The target is a bacterial 5-formyltetrahydrofolate cyclo-ligase: MANKRNIRINNINIRNSLSPAVRSEKSAKIAEQLEALEIFKDAEHVLFYYANETEVNTLPLIEKWSKKKNIYLPKIVKKNEFRALPFEGIKNLKKGAYNIPEPVYDGEDKFEDKLDLIIVPGVAFDTHGNRIGMGKGFYDRYLEHLHKAPKVALAYQEQVLDQLPKDPYDEPVDIIITDKNIYYI

We start from this 66-residue minibinder: MTREERLLEAVKQGARAASGYGEFAALRSMIEYAFVMLPDDDPDEVAEAVEDLFETDPEVRRLARQ

This is the structural model for those sequences.
Amino acid sequence: MANKRNIRINNINIRNSLSPAVRSEKSAKIAEQLEALEIFKDAEHVLFYYANETEVNTLPLIEKWSKKKNIYLPKIVKKNEFRALPFEGIKNLKKGAYNIPEPVYDGEDKFEDKLDLIIVPGVAFDTHGNRIGMGKGFYDRYLEHLHKAPKVALAYQEQVLDQLPKDPYDEPVDIIITDKNIYYI
Amino acid sequence: MTREERLLEAVKQGARAASGYGEFAALRSMIEYAFVMLPDDDPDEVAEAVEDLFETDPEVRRLARQ
Repeated sequence: MANKRNIRINNINIRNSLSPAVRSEKSAKIAEQLEALEIFKDAEHVLFYYANETEVNTLPLIEKWSKKKNIYLPKIVKKNEFRALPFEGIKNLKKGAYNIPEPVYDGEDKFEDKLDLIIVPGVAFDTHGNRIGMGKGFYDRYLEHLHKAPKVALAYQEQVLDQLPKDPYDEPVDIIITDKNIYYI
Repeated sequence: MTREERLLEAVKQGARAASGYGEFAALRSMIEYAFVMLPDDDPDEVAEAVEDLFETDPEVRRLARQ
């Protein structure tokens, strides 16, 4: 079975080899496909990841839909745990753990039970819904407890492989959207 | 590669991926690449090591500012 570390390294390199212009074009196609899905149209409470420079770019979606839906971003709270916190605009973000922007929120409310849809990042995916992240298990632990909300992965087509190694506790995603295909698991 | 060599390689690749996007983006990218290159290490310790390099190593700061 292929080593997860080697898959991560190879796929990060593949993602980096796409020019910024190509990534932007692919991200726009992916966003358009997401917006057309009934599951997205019907969702009122959506968790997005805050894209870095090489991931499928979620920032336009976050800004556009924050006016019509309840948008949430992750805040890392403890080792390998995070909360979904309401996004209230770019001005209400601060530097969080690992230099990831996160919302300012001082309340005690928990929003996880409200989530209708979870937009999931990853470095590699397969056509059975398996995913490999950066290797620290943040989303794996989070998703383990949120199995009721549908999970939609956004990926460049180049990140989709034939088969990934999986651990017994991994939770597959439900849909993978690429710039070329939509995979329903 | 040694652990130190993997960390330095991660810093280089992370900085390159975030080139032109500023120090904030570069530091995030360097940490994320270090997570990939050091998968068995504690994430807080990895992030601290990258942050220490960013604060103390002029070459790392120069890479982050490209």

The site on the target includes a helix bearing Arg5, Ile9, Ile12 and Asn16, a polar loop from Tyr50 to Glu55, a stretch from Lys95 to Pro101, and a loop with Met134 and Lys136. The binder meets it mainly through its second helix and the loop that follows. Every structure and outcome we discuss is a computational prediction, with nothing measured.

## Round 1: A17K+D40S

We begin at the margins, where the binder's Ala17 grazes the target's Asn16, Glu53 and Thr54, and its Asp40 grazes Lys136. A17K+D40S renders the binder less potent, as predicted, than our template, the best design so far. The pose shifts: Ser40 makes a backbone hydrogen bond to the target's Arg5, while Lys17 only brushes Glu53. We cannot tell which substitution is responsible.

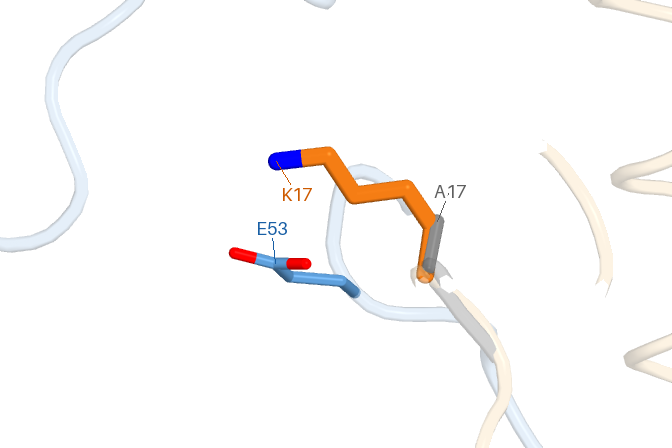
A17K near target Glu53, with the old binder laid onto the new pose; in close-ups, old side chains are gray, new ones orange and target residues blue. These views use one predicted model apiece and draw its polar contacts as dashes; the discussion ignores those that don't recur across predictions.

## Round 2: I31F

The binder's Ile31, in the second helix, rests against the target's Tyr98. By the model's reckoning, the I31F variant is a weaker binder than the template. The ring touches both Tyr98 and Asn99, but binder residues 35, 38 and 39 lose contacts with the target's Lys136. The extra bulk may be nudging the helix and loop out of place.

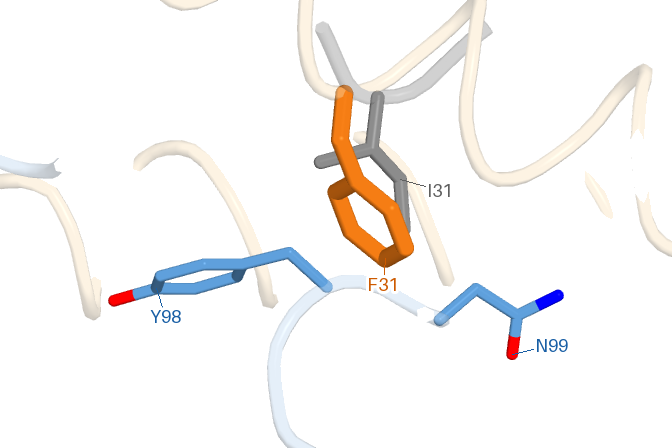
I31F with target Tyr98 and Asn99.

## Round 3: I31Q+F35R

Now take Ile31 together with Phe35, one turn along. Both lean on the target's Tyr98, and Phe35 also meets Lys136. Per the model, I31Q+F35R probably lowers affinity sharply. No reliable pose emerges. Plausibly, two polar side chains cover Tyr98 poorly, and arginine is unwelcome beside a lysine.

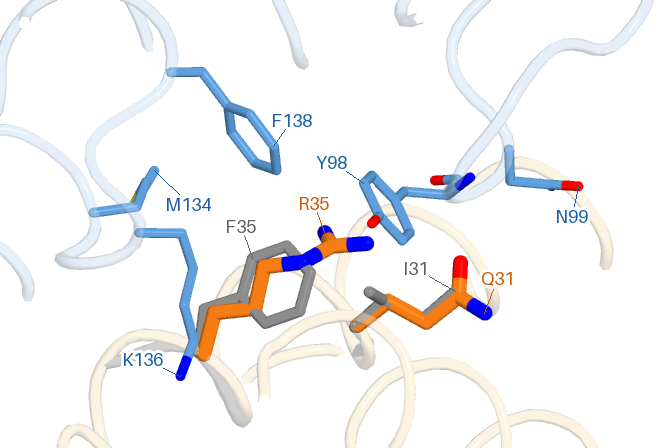
I31Q+F35R laid onto the earlier pose, with target Tyr98, Asn99 and Lys136.

## Round 4: D40N

Here the binder's loop residue Asp40, in slight contact with the target's Lys136, changes alone. Set against the template, the D40N variant's predicted binding is about the same. The pose differs, and Asn40 just skims the target's Arg5. The negative charge here appears dispensable.

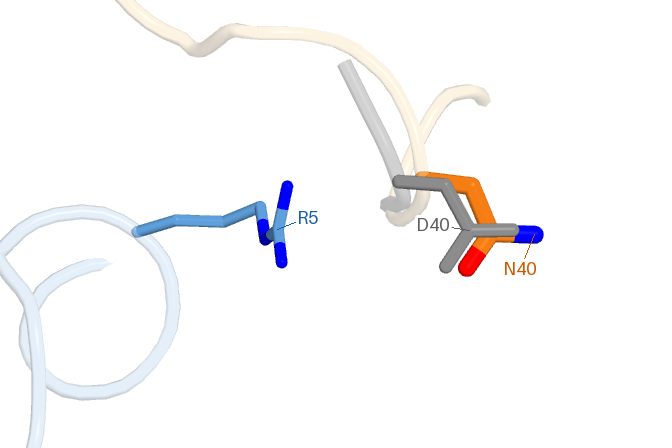
D40N near target Arg5, with the old binder laid onto the new pose.

## Round 5: E32A

In the middle of the second helix, the binder's Glu32 hydrogen-bonds to the target's Asn52. Computationally, the binder carrying E32A compares unfavorably with the template. It settles differently, with Ala32 against the target's Ile12. A methyl group cannot make that hydrogen bond, which may have helped hold the helix in position.

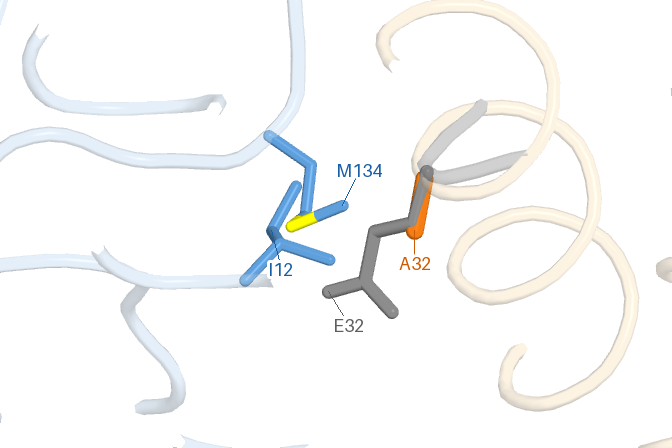
E32A near target Ile12 and Met134, with the old binder laid onto the new pose.

## Round 6: A17E+E32Q

We revisit two binder residues: Ala17, lightly touching the target around Glu53, and Glu32, the partner of Asn52. Carrying A17E+E32Q, the binder is predicted to bind worse than the template. In an altered pose, Glu17 hydrogen-bonds to the target's Thr54, while Gln32 bonds to Arg15 and touches Ile12 and Val123. Both replacements of Glu32 thus lose the Asn52 link, although position 17 could share the blame here.

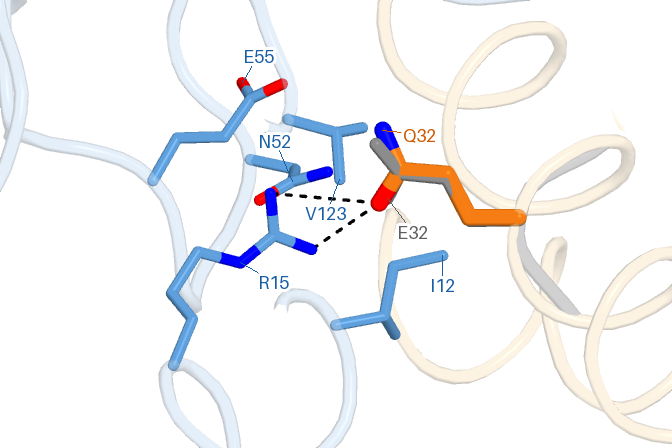
E32Q with target Ile12, Arg15 and Asn52, the old binder laid onto the new pose.

## Round 7: F24R+R28Q

The binder's Phe24 lies against the target's Lys95, Asn99 and Pro101. Its neighbor Arg28 forms a salt bridge with Glu55, hydrogen-bonds to the Tyr50 backbone, and touches Asn52, Asn99 and Ile100. F24R+R28Q renders the binder less potent in the prediction. Arg24 puts positive charge near Lys95, and Gln28 keeps only the Asn52 contact. Either the repulsion or the lost network could explain the drop.

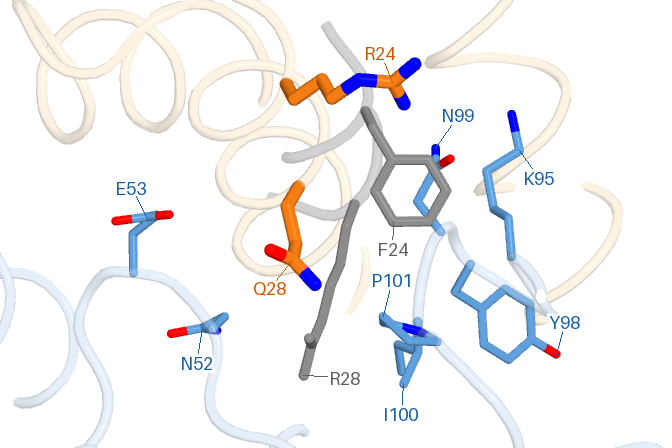
F24R+R28Q with target Asn52, Lys95, Asn99 and Ile100.

## Round 8: F24A+D41N

Besides its ring contacts, the binder's Phe24 makes a backbone hydrogen bond to the target's Asn99, and the loop residue Asp41 makes one to Lys136. By the model's reckoning, the F24A+D41N variant is a far weaker binder than the template. We get no trustworthy pose to inspect. Alanine may give up the ring's contacts with nothing in return, but Asn41 could matter too.

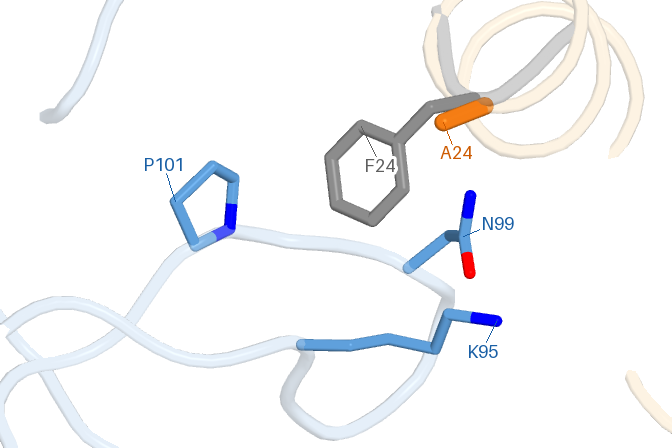
F24A laid onto the earlier pose, with target Lys95, Asn99 and Pro101.

## Round 9: F24D+A25S

This round pairs the binder's Phe24, beside the target's Lys95, with Ala25, which sits against Glu53. Per the model, F24D+A25S probably boosts affinity, and the variant becomes our template. Asp24 forms a salt bridge with Lys95 and keeps the backbone bond to Asn99, while Ser25 adds a hydrogen bond to Glu53. Each charged target residue now has a complementary partner, a likely reason for the gain, though we cannot divide the credit.

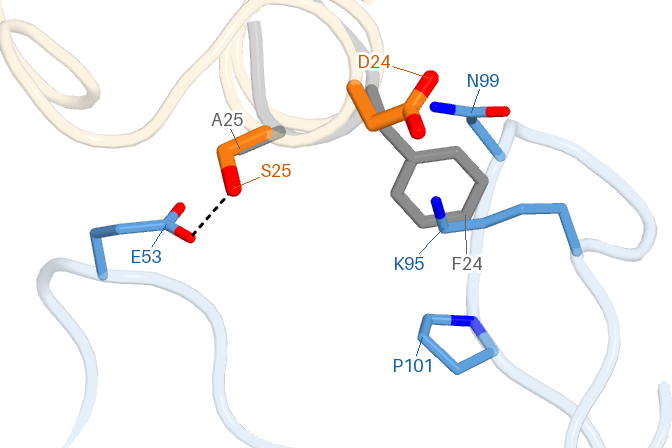
F24D+A25S with target Glu53, Lys95 and Asn99.

## Round 10: Q13N+F35M

In the binder's first helix, Gln13 hardly reaches the target's Asn13, whereas Phe35 in the second nestles against Tyr98 and Lys136. Set against the new template, the Q13N+F35M variant's computed binding is inferior. The binder's Asn13 has no lasting contact, and Met35 keeps both partners. A flexible chain may fit less snugly than a ring, but the contacts do not settle it.

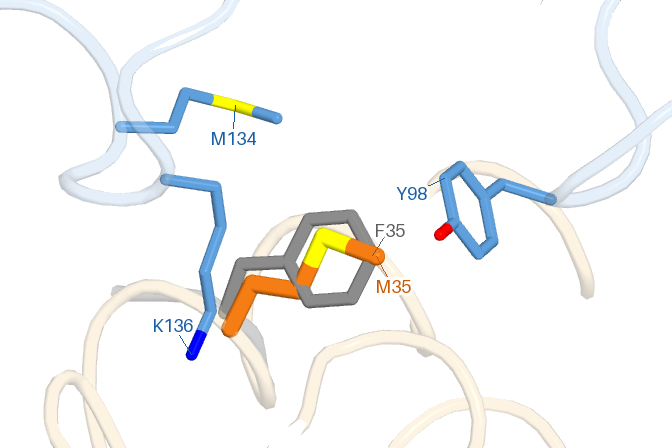
F35M with target Tyr98, Met134 and Lys136.

## Round 11: P39Y

Pro39, in the binder's loop, touches the target's Arg5 and hydrogen-bonds through its backbone to Lys136. Computationally, the binder carrying P39Y compares very unfavorably with the template. Tyr39 itself is well connected, bonding to the target's Arg8 and Lys136 and lying along Met134 and Gly135. Yet the binder's Phe35 and Leu38 lose Lys136, and Val36 loses Met134. Proline's rigidity probably shapes the loop for those neighbors.

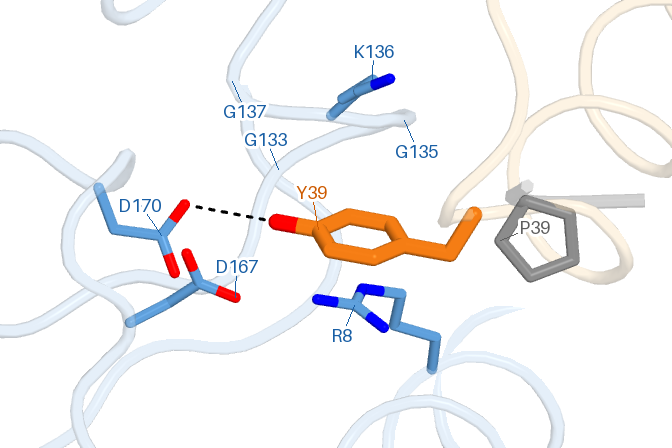
P39Y with target Arg8, Gly135 and Lys136.

## Round 12: S29Q

The binder's Ser29 sits in the second helix without a stable target contact. Carrying S29Q, the binder is predicted to bind better than the template, so we carry this substitution forward. Gln29 hydrogen-bonds to the target's Asn52 and Glu53, and the binder's Tyr33 gains a bond to the target's Asn13. The longer side chain seems to span a gap that serine cannot, with an amide that both donates and accepts hydrogen bonds.

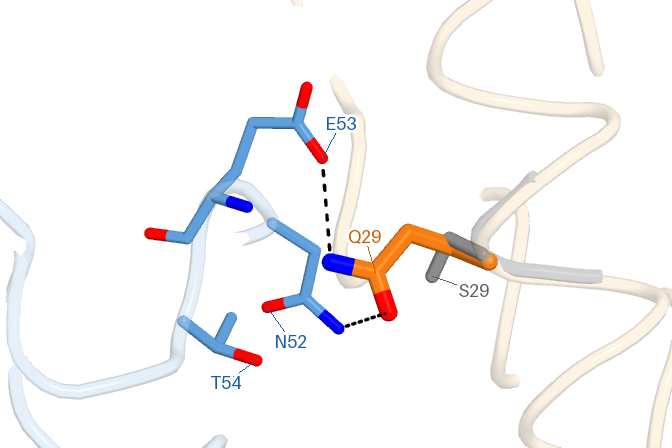
S29Q with target Asn52, Glu53 and Thr54.

## Round 13: V46Y

Val46, in the binder's third helix, has no persistent contact with the target. V46Y renders the binder far less potent, according to the model. Tyr46 finds no partner either, and other contacts vanish: binder Gln29 with target Glu53, Leu38 with Lys136, and Pro39 with Arg5. The effect looks indirect, perhaps from a large ring disturbing the binder's own packing.

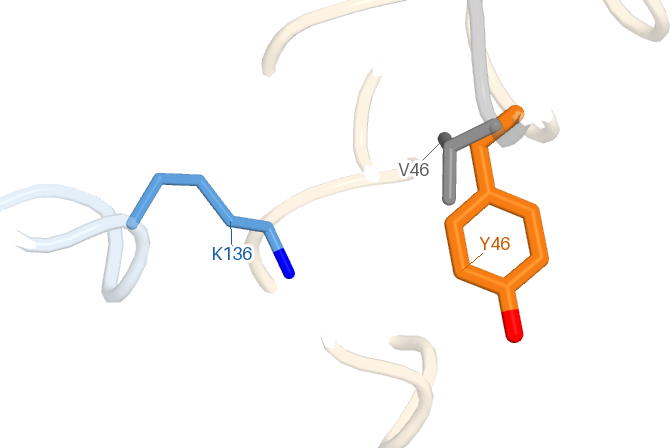
V46Y with target Lys136.

## Round 14: D41F

The binder's Asp41 holds the target's Lys136 through a backbone hydrogen bond. By the model's reckoning, the D41F variant is a much weaker binder than the template. That bond survives, but binder Gln29 loses its bond to target Glu53, and Asp24 sits less closely against Lys95. Aspartate may support the loop's shape or complement the nearby positive charge, though the contacts leave the cause open.

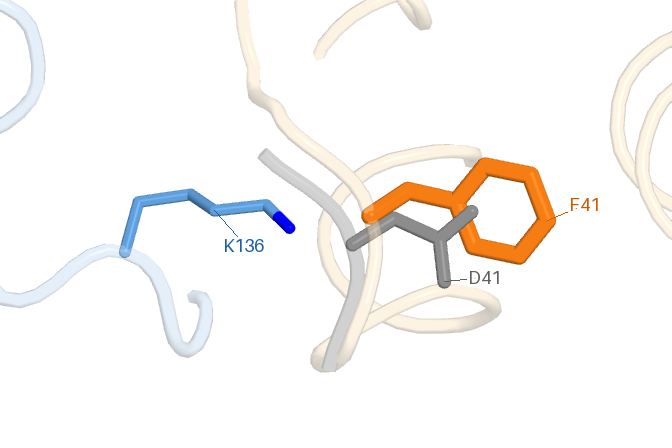
D41F with target Lys136.

## Round 15: D24Y+A47I

The binder's Asp24 pairs with the target's Lys95, and Ala47, in the third helix, tucks against Tyr98. Per the model, D24Y+A47I probably lowers affinity greatly. The variant has no dependable pose. Tyrosine cannot make the salt bridge, and isoleucine may crowd Tyr98. Since the starting design accommodates a ring at position 24, we should not blame tyrosine alone.

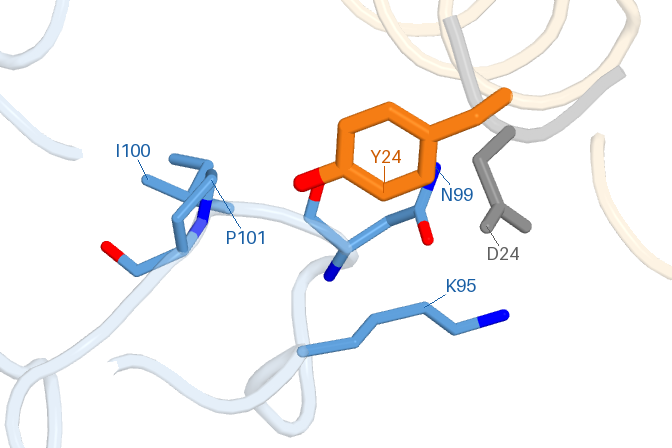
D24Y with target Lys95, Asn99, Ile100 and Pro101.

## What the target wants

The best design carries F24D+A25S+S29Q, with a confidently modelled interface and far better predicted binding than the start: MTREERLLEAVKQGARAASGYGEDSALRQMIEYAFVMLPDDDPDEVAEAVEDLFETDPEVRRLARQ

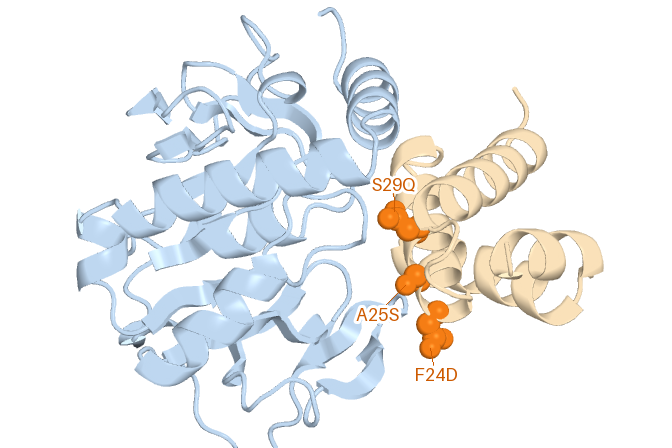
The final complex, with the target pale blue, the binder pale orange and the changed side chains as orange spheres.

The predictions favor a second helix that begins with polar partners for the target. As a pair, an acid at binder position 24 and a small hydroxyl at 25 suit the target's Lys95 and Glu53. Arg28 reaches Glu55, a long amide at 29 links Asn52 and Glu53, and Glu32 also holds Asn52.

Further along, they favor keeping the binder's Ile31 and Phe35 against the target's Tyr98. Its Tyr33, Val36 and Met37 cover the target helix around Ile9 and Ile12, although no round tests them. The binder loop should keep Pro39 and Asp41, with its backbone bonded to the target's Lys136, while position 40 tolerates a neutral amide.

They argue against aromatic rings at binder positions 31, 39, 41 and 46 and, less conclusively, against positive charge facing the target's lysines. Above all, they favor adding contacts that leave the existing ones in place.